# Fitting a helical minibinder to FliW

The target was FliW, a flagellar assembly factor from Anaerotruncus. Its site was a patch of strands and loops, with phenylalanines and other hydrophobic residues lying alongside charged ones.

Target sequence: MLKILTRDFGEVEISEDDVITFTEPIFGFKDYSRFAVLTEESIGPDFAWLQSVEDASVCFILVNPSTVVGQYNPVLPKRVAELIETDEPMFWLVAVLRDTLEKSTVNLKSPIVINPVSKSAAQVILEDDLPIRYPLMGSKGGL

Starting minibinder, 63 residues: MLSVLEAILLYVKGKLTAEEATEELSKHKDKEEFQIAFDNVVPNIPKSFFDPFEEIFKEVLKN

Folding the sequences together gives this model.
């Protein structure tokens, strides 16, 4: 078991087997490679905290693509597909939360991709023509 | 060349002016990677600086 300090939940104990390792770093955070995916039962499975185990202040909000768009089946770039080594990756969208949910966005162009078996991950820039700032609330969230 | 994170942190600490931060951030030629990195970094700094960085962000993306 590993004890980590978190941004939003204080000290949390996780299994070392649940640590996510980024083989391609989150853009802007090249020196951070080890994270935990934290969930809260009252919030449900469609939102998560991607918490750095190396720096308590570094934490990203992840959103399940299914809550924002009906279909999200992007083609991984060849380099990422080879590094992640799975036919069935998990996709998470990185959120930018603003002072209201209506101003908040998710990044459809550059998701977090996780191999749920090996716990390898990357933030990938997709070749598809997708928005980097897509409203979290859909068309109405653009207000 | 400063990384997006380094430029933003120096601006927050008062070591760069807004004009100087814009100059450093404008050196990033891949604007798609810049936009992605910027959006990852901003949620991890004090929110009191968020709105000024949106103006810098827009200026960098114009070219």
């Amino acid at each position: 078991m590993l004890k980590i300090l978190t941004r939003d939940f204080g000290e949390v104990e996780i299994s070392e087997d649940d640590v996510i390792t980024f083989t391609e770093p989150i853009f802007g955070f090249k020196d951070y490679s080890r994270f935990a995916v934290l969930t809260e039962e009252s919030i449900g499975p469609d939102f998560a905290w991607l918490q750095s185990v190396e720096d308590a202040s570094v934490c990203f909000i992840l959103v399940n693509p299914s809550t924002v768009v009906g279909q999200y089946n992007p083609v991984l770039p060849k380099r990422v597909a080879e590094l992640i080594e799975t036919d069935e990756p998990m996709f998470w969208l990185v959120a930018v939360l603003r002072d209201t949910l209506e101003k908040s966005t998710v990044n459809l162009k550059s998701p977090i991709v996780i191999n749920p078996v090996s716990k390898s991950a990357a933030q990938v820039i997709l070749e598809d023509d997708l928005p980097i700032r897509y409203p979290l609330m859909g068309s109405k969230g653009g207000l | 060349m400063l990384s997006v994170l380094e430029a933003i942190l120096l601006y927050v600490k008062g070591k760069l002016t807004a004009e100087e931060a814009t100059e450093e951030l404008s050196k990033h030629k891949d604007k798609e990677e810049f936009q992605i990195a910027f959006d990852n970094v901003v949620p991890n700094i004090p929110k009191s600086f968020f709105d000024p960085f949106e103006e810098i962000f827009k200026e960098v993306l114009k070219n």

The binder's helix 3 lay across the target's Phe27 and Phe29, while helix 4 met the target's Arg98 and Arg133. Each step made substitutions in the best design so far. Every structure here, and every gain, loss or tie, was computed rather than measured.

## Along helix 3

Think of the first step, proline 43 to isoleucine, as neutral for predicted binding. The proline in helix 3 had only grazed the target's Arg7 and Val96, whereas isoleucine settled against Val96. That firmer hydrophobic contact brought no advantage, so the starting design stayed.

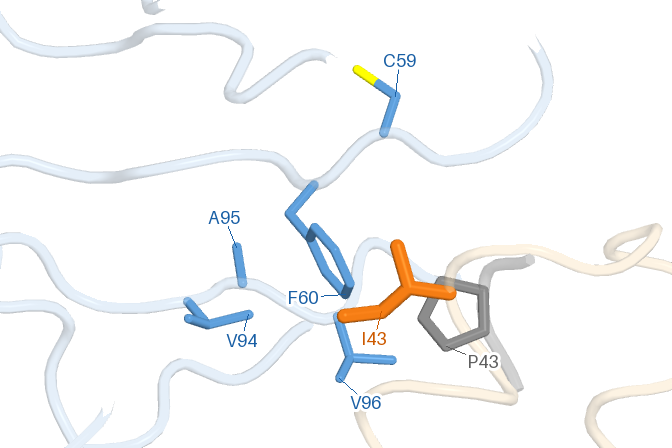
Proline 43 to isoleucine, with the old side chain gray, the new one orange, and target residues including Phe60 and Val96 blue. In every panel, a dashed line is a polar contact in that particular model; a bond that most other predictions lack is treated as absent in the text.

With proline 43 changed to alanine, modelled binding was better, and the substitution was kept. Alanine only brushed the target's Arg7, Ala95 and Val96, but the binder's Lys47 gained contact with target residues Leu97 and Arg98. Since isoleucine had also removed the proline, this position may favor a residue that is both helix-friendly and small.

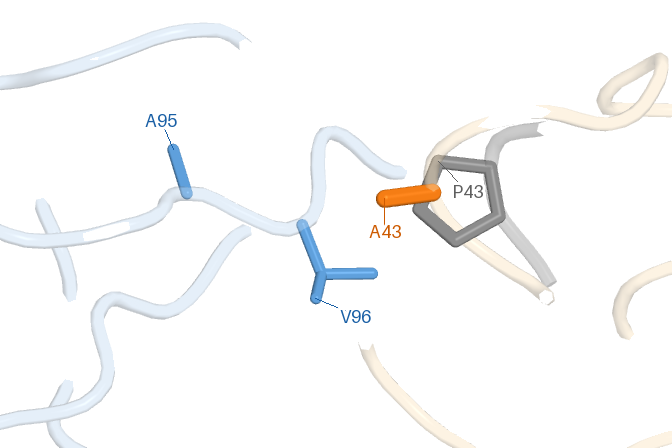
Proline 43 to alanine, beside the target's Ala95 and Val96.

The binder with aspartate 39 changed to glutamine was expected to bind less avidly than the best design so far. A salt bridge to the target's Arg133 became simple packing, and binder Lys47 lost touch with target Leu97. The negative charge probably mattered, and aspartate stayed.

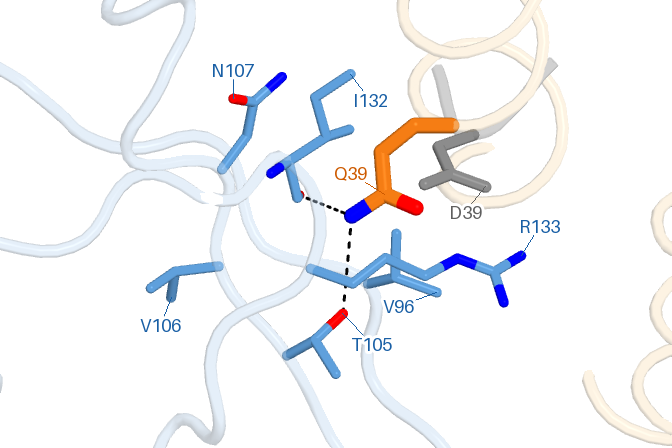
Aspartate 39 to glutamine, near the target's Val96, Asn107 and Arg133.

Next, glutamate 32 to aspartate together with asparagine 40 to histidine lowered predicted binding, and both were dropped. Glutamate had paired with the target's Lys109. Asparagine had nestled among the target's Ile26, Phe29 and Phe60, hydrogen bonding to Gln123 and the Phe27 backbone. The variant could not be placed reliably, and neither substitution could be blamed alone.

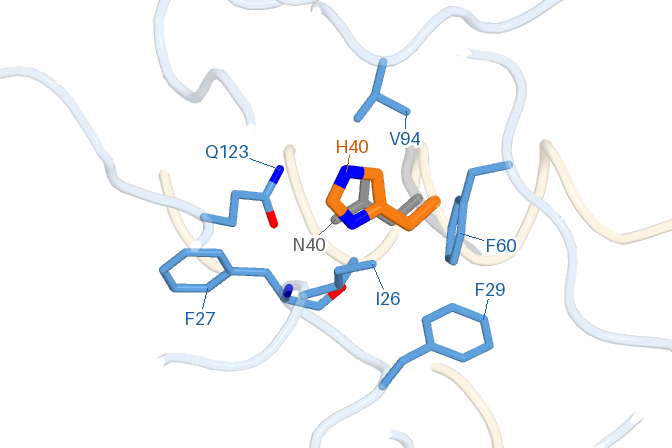
Asparagine 40 to histidine, among the target's Ile26, Phe27, Phe29, Phe60 and Gln123.

Asparagine 44 to glutamate, combined with phenylalanine 50 to arginine, left the binder holding far less tightly in the prediction and was rejected. Asparagine had touched the target's Phe29 and hydrogen bonded to its Cys59 backbone, while phenylalanine, on helix 4, had rested on the target's Val96 and Arg98. No dependable arrangement emerged. Either new charge may have been unwelcome, including an arginine facing Arg98.

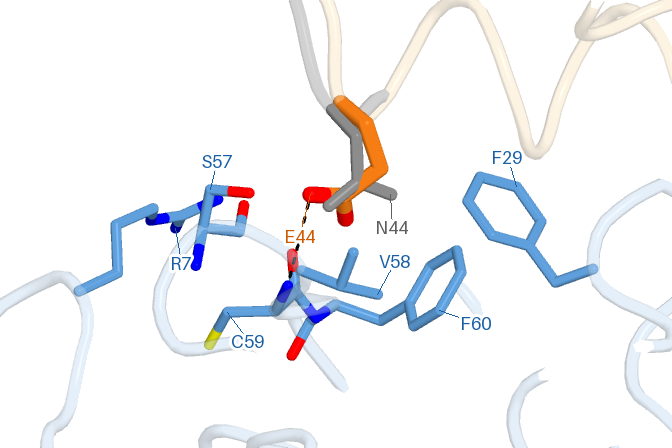
Asparagine 44 to glutamate, near the target's Phe29, Cys59 and Phe60.

Isoleucine 36 to leucine amounted to a downgrade in computed binding. Isoleucine had fitted among the target's Phe27, Ser110, Ile125 and Ile132, but the leucine variant's position was uncertain. The two side chains are the same size, so their branching probably made the difference. Isoleucine remained.

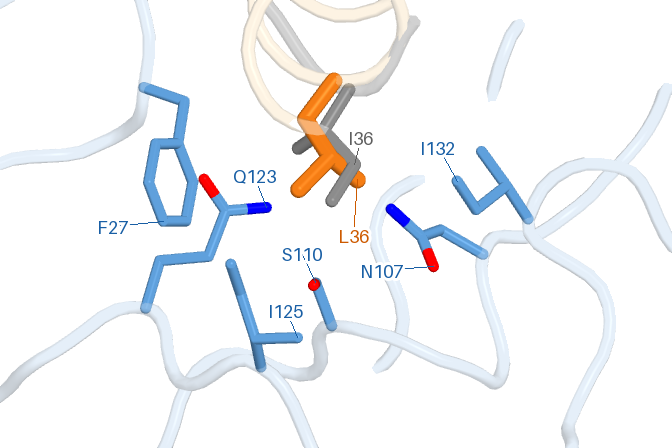
Isoleucine 36 to leucine, among the target's Phe27, Ser110, Ile125 and Ile132.

With phenylalanine 38 changed to glutamate, predicted binding was far worse, and the variant was discarded. The ring had scarcely reached the target's Arg133, so direct contacts did not explain the loss, and the new complex was too uncertain to interpret. Perhaps phenylalanine supported the binder's own fold.

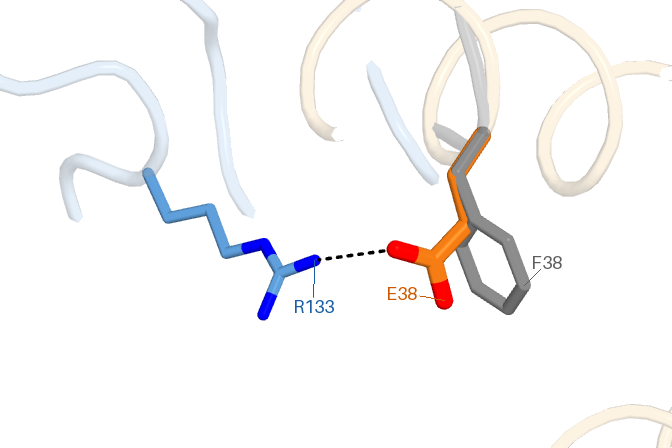
Phenylalanine 38 to glutamate, with the target's Arg133.

## Helix 1 and the start of helix 3

The binder with leucine 5 changed to arginine was predicted to bind more avidly, and became the best design so far. From helix 1, leucine had leaned on the target's Phe29. Arginine kept that contact and reached the target's Tyr32, packing against it and forming a hydrogen bond, while binder Asp39 gained contact with target Val96. A long stem with a polar tip seemed to suit this aromatic edge.

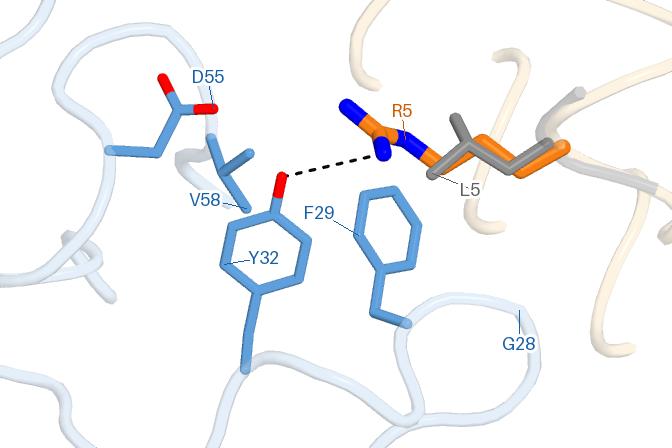
Leucine 5 to arginine, near the target's Phe29, Tyr32 and Asp55.

Alanine 37 to proline sharply lowered modelled binding and was not kept. Alanine had sat against the target's Phe27, and with proline there was no trustworthy fit. Proline lacks the backbone hydrogen that a helix uses for bonding, so it probably distorted helix 3.

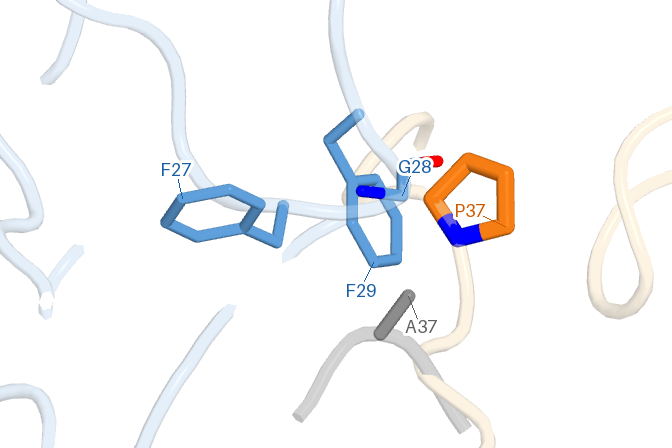
Alanine 37 to proline, laid onto the earlier design's pose beside the target's Phe27, Gly28 and Phe29.

Glutamate 32 to glutamine left the predicted grip about as tight as before. The salt bridge to the target's Lys109 gave way to glancing contacts with Lys109, Ile125 and Ile132, and binder Lys47 slipped off target Leu97. That bridge therefore looked dispensable, although glutamate was retained.

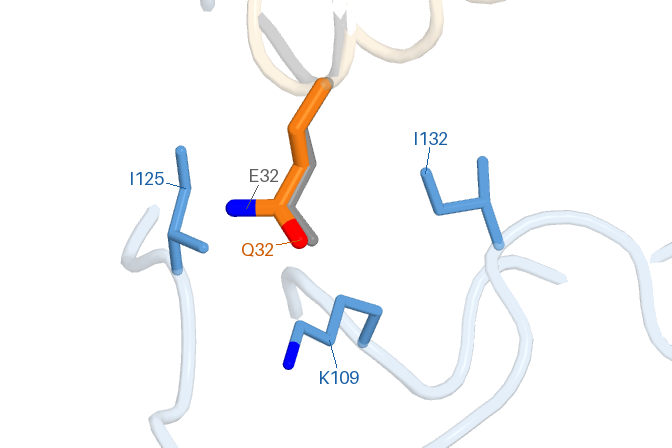
Glutamate 32 to glutamine, near the target's Lys109, Ile125 and Ile132.

## Helix 4 and the arginine-bearing loops

Think of phenylalanine 57 to arginine as an upgrade to predicted binding, one that was carried forward. Both side chains lay against the target's Arg133, and the new one brought positive charges close together. That would ordinarily be unfavorable, so the contacts did not explain the gain.

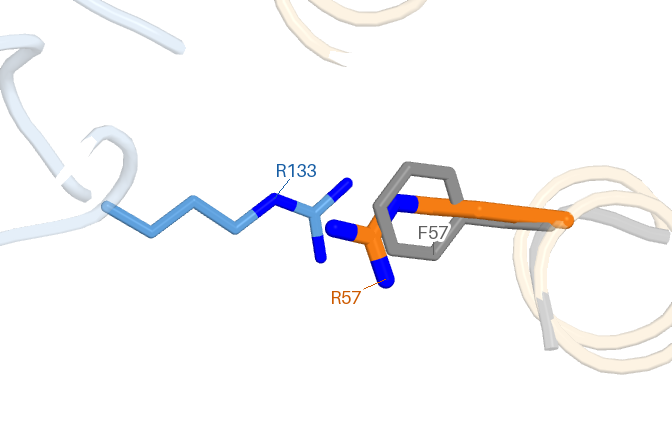
Phenylalanine 57 to arginine, beside the target's Arg133.

Under the paired substitutions lysine 47 to methionine and phenylalanine 53 to leucine, computed binding was better, and both were adopted. Lysine had by then only skimmed the target's Asp99, whereas methionine lay along Leu97, Arg98 and Asp99, plausibly helped by its flexible, nonpolar chain. Neither residue at binder position 53 touched the target consistently, but leucine might have acted through the fold, so the credit belonged to the pair.

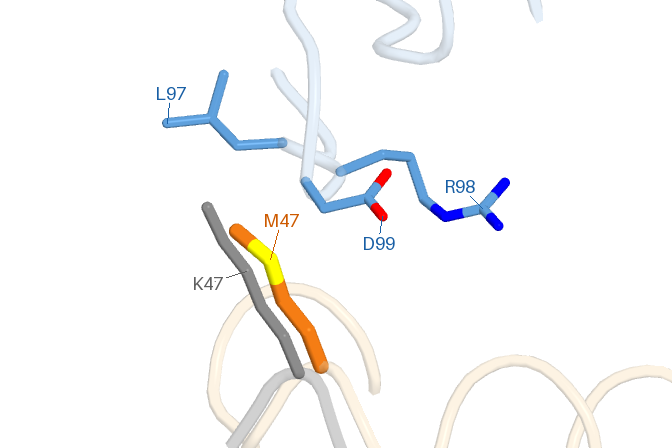
Lysine 47 to methionine, beside the target's Leu97, Arg98 and Asp99.

The binder with arginine 57 changed to tyrosine was expected to bind about as avidly as the best design so far, so arginine stayed. Tyrosine met the target's Arg133 without the like charge, but binder Asp51 lost its salt bridge to target Arg98. Those effects may have cancelled.

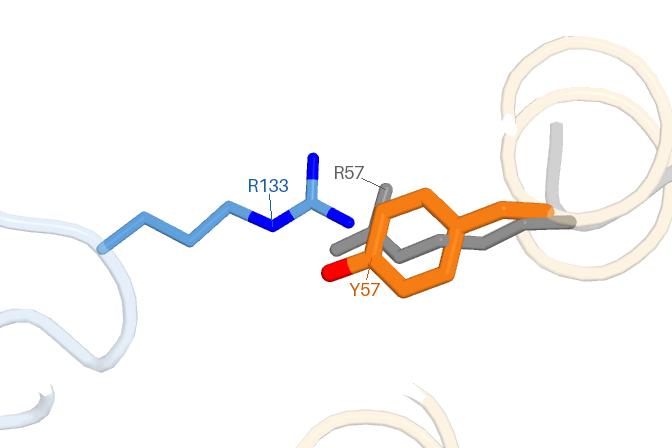
Arginine 57 to tyrosine, beside the target's Arg133.

Phenylalanine 50 to tryptophan kept modelled binding steady and was not adopted. The larger ring held on to the target's Val96 and Arg98 and added Leu97, while the binder's Met47 let go of that same leucine. One contact apparently replaced another.

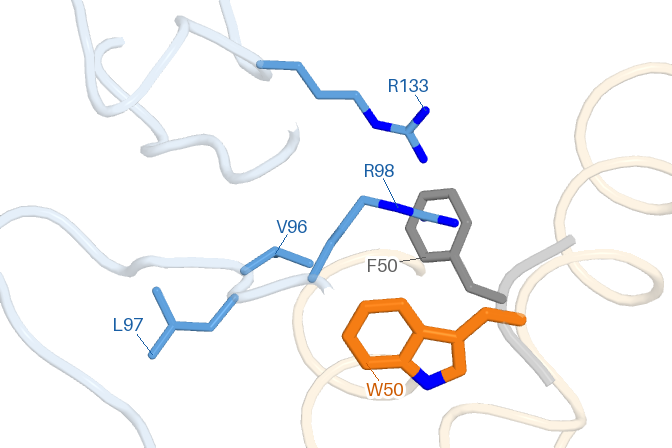
Phenylalanine 50 to tryptophan, near the target's Val96, Leu97 and Arg98.

## Across helices 3 and 4

Glutamate 33 to isoleucine left the binder holding about as tightly in the prediction. Isoleucine preserved this helix 3 contact with the target's Phe27 and also reached Ile125, but binder Met47 lost target Leu97. The extra hydrophobic surface offered no evident net benefit, and glutamate stayed.

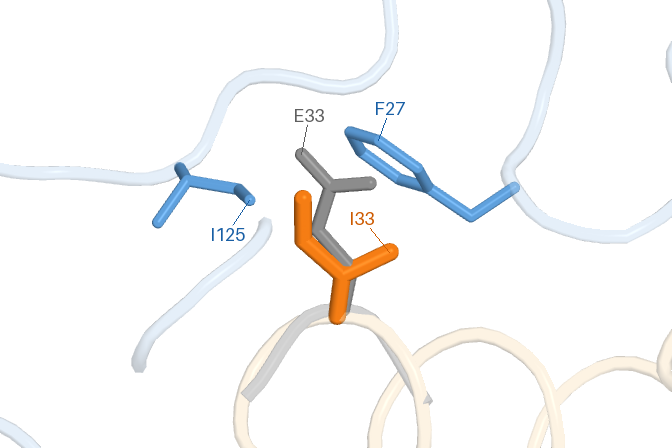
Glutamate 33 to isoleucine, beside the target's Phe27 and Ile125.

Phenylalanine 50 to methionine counted as neutral for computed binding and was set aside. Methionine still rested on the target's Arg98 but gave up Val96, suggesting that an aromatic ring was not essential here.

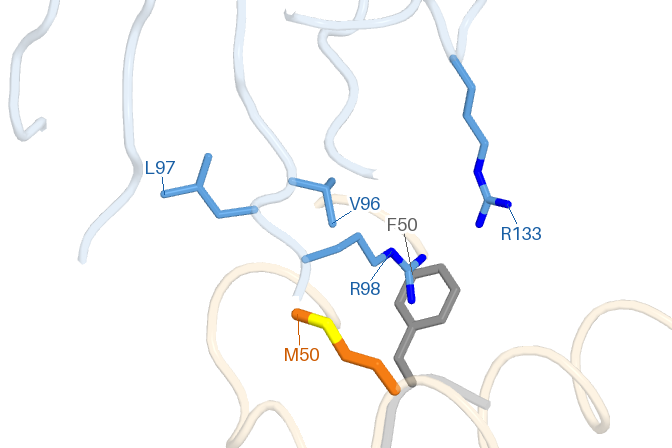
Phenylalanine 50 to methionine, near the target's Val96, Leu97 and Arg98.

With asparagine 44 changed to glutamine, predicted binding was essentially unaffected, and asparagine remained. The longer amide kept the contact with the target's Phe29 and the hydrogen bond to its Cys59 backbone, and added Phe60, while binder Met47 lost target Leu97. The amide group seemed to matter more than its exact reach.

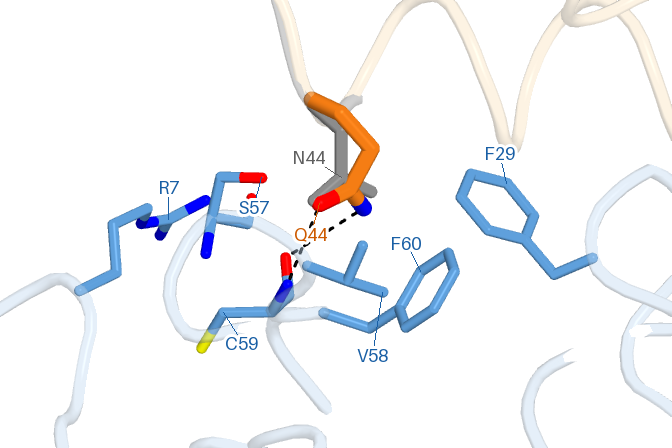
Asparagine 44 to glutamine, near the target's Phe29, Cys59 and Phe60.

Glutamate 32 to phenylalanine together with alanine 37 to leucine lowered modelled binding, so neither was kept. Phenylalanine traded the salt bridge for packing against the target's Lys109, Ile125 and Ile132, and leucine still touched its Phe27. However, the binder's Glu33, Gln35 and Ile36 lost contact with the target's Phe27, Ile132 and Ser110, respectively. Added bulk at either position may have nudged helix 3 out of place.

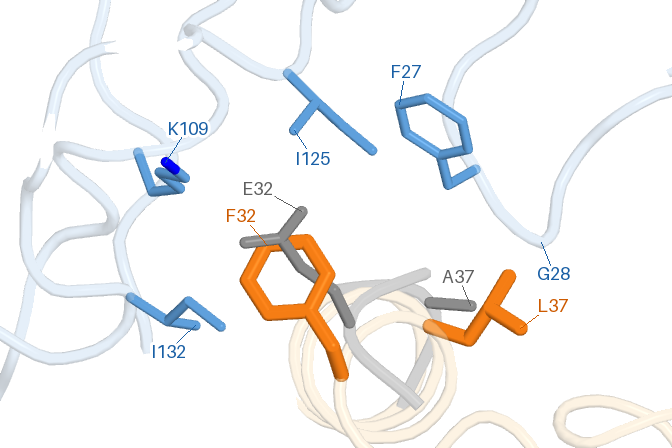
Glutamate 32 to phenylalanine and alanine 37 to leucine, near the target's Phe27, Lys109, Ile125 and Ile132.

## The whole interface

The best design overall carried leucine 5 to arginine, proline 43 to alanine, lysine 47 to methionine, phenylalanine 53 to leucine and phenylalanine 57 to arginine. Its predicted binding was far better than the starting design's, and its interface was modelled with confidence.

Final sequence: MLSVREAILLYVKGKLTAEEATEELSKHKDKEEFQIAFDNVVANIPMSFFDPLEEIRKEVLKN

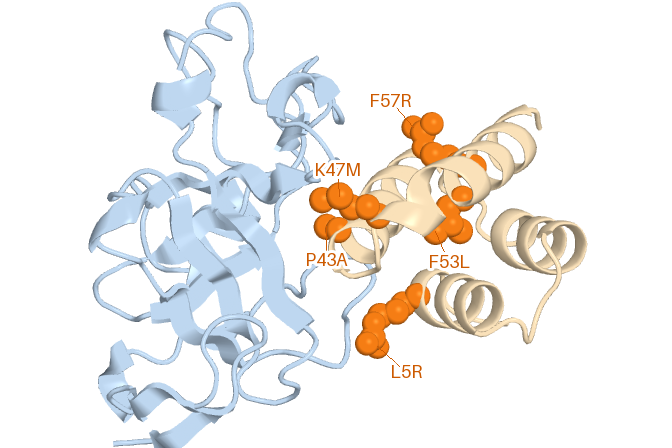
The final complex, with the target pale blue, the binder pale orange, and side chains that differ from the start as orange spheres.

The predictions favored a closely fitted helix 3 on the binder: branched Ile36 and small Ala37 against the target's Phe27, acidic Asp39 opposite its Arg133, and a small residue at position 43. The binder's amides at 40 and 44 bonded to the target's backbone, although they were only removed in paired substitutions. Phe38 appeared to support the binder itself.

Around that center, the predictions favored the binder's long, polar Arg5 reaching the target's Tyr32, its hydrophobic Met47 and Leu53 as a pair, and arginine or tyrosine at 57. The binder tolerated glutamine at 32, isoleucine at 33 and other large nonpolar residues at 50. The predictions argued against proline at 37, glutamate at 38, leucine at 36, losing the charge at 39, charging 44 and 50 together, and enlarging 32 and 37 together.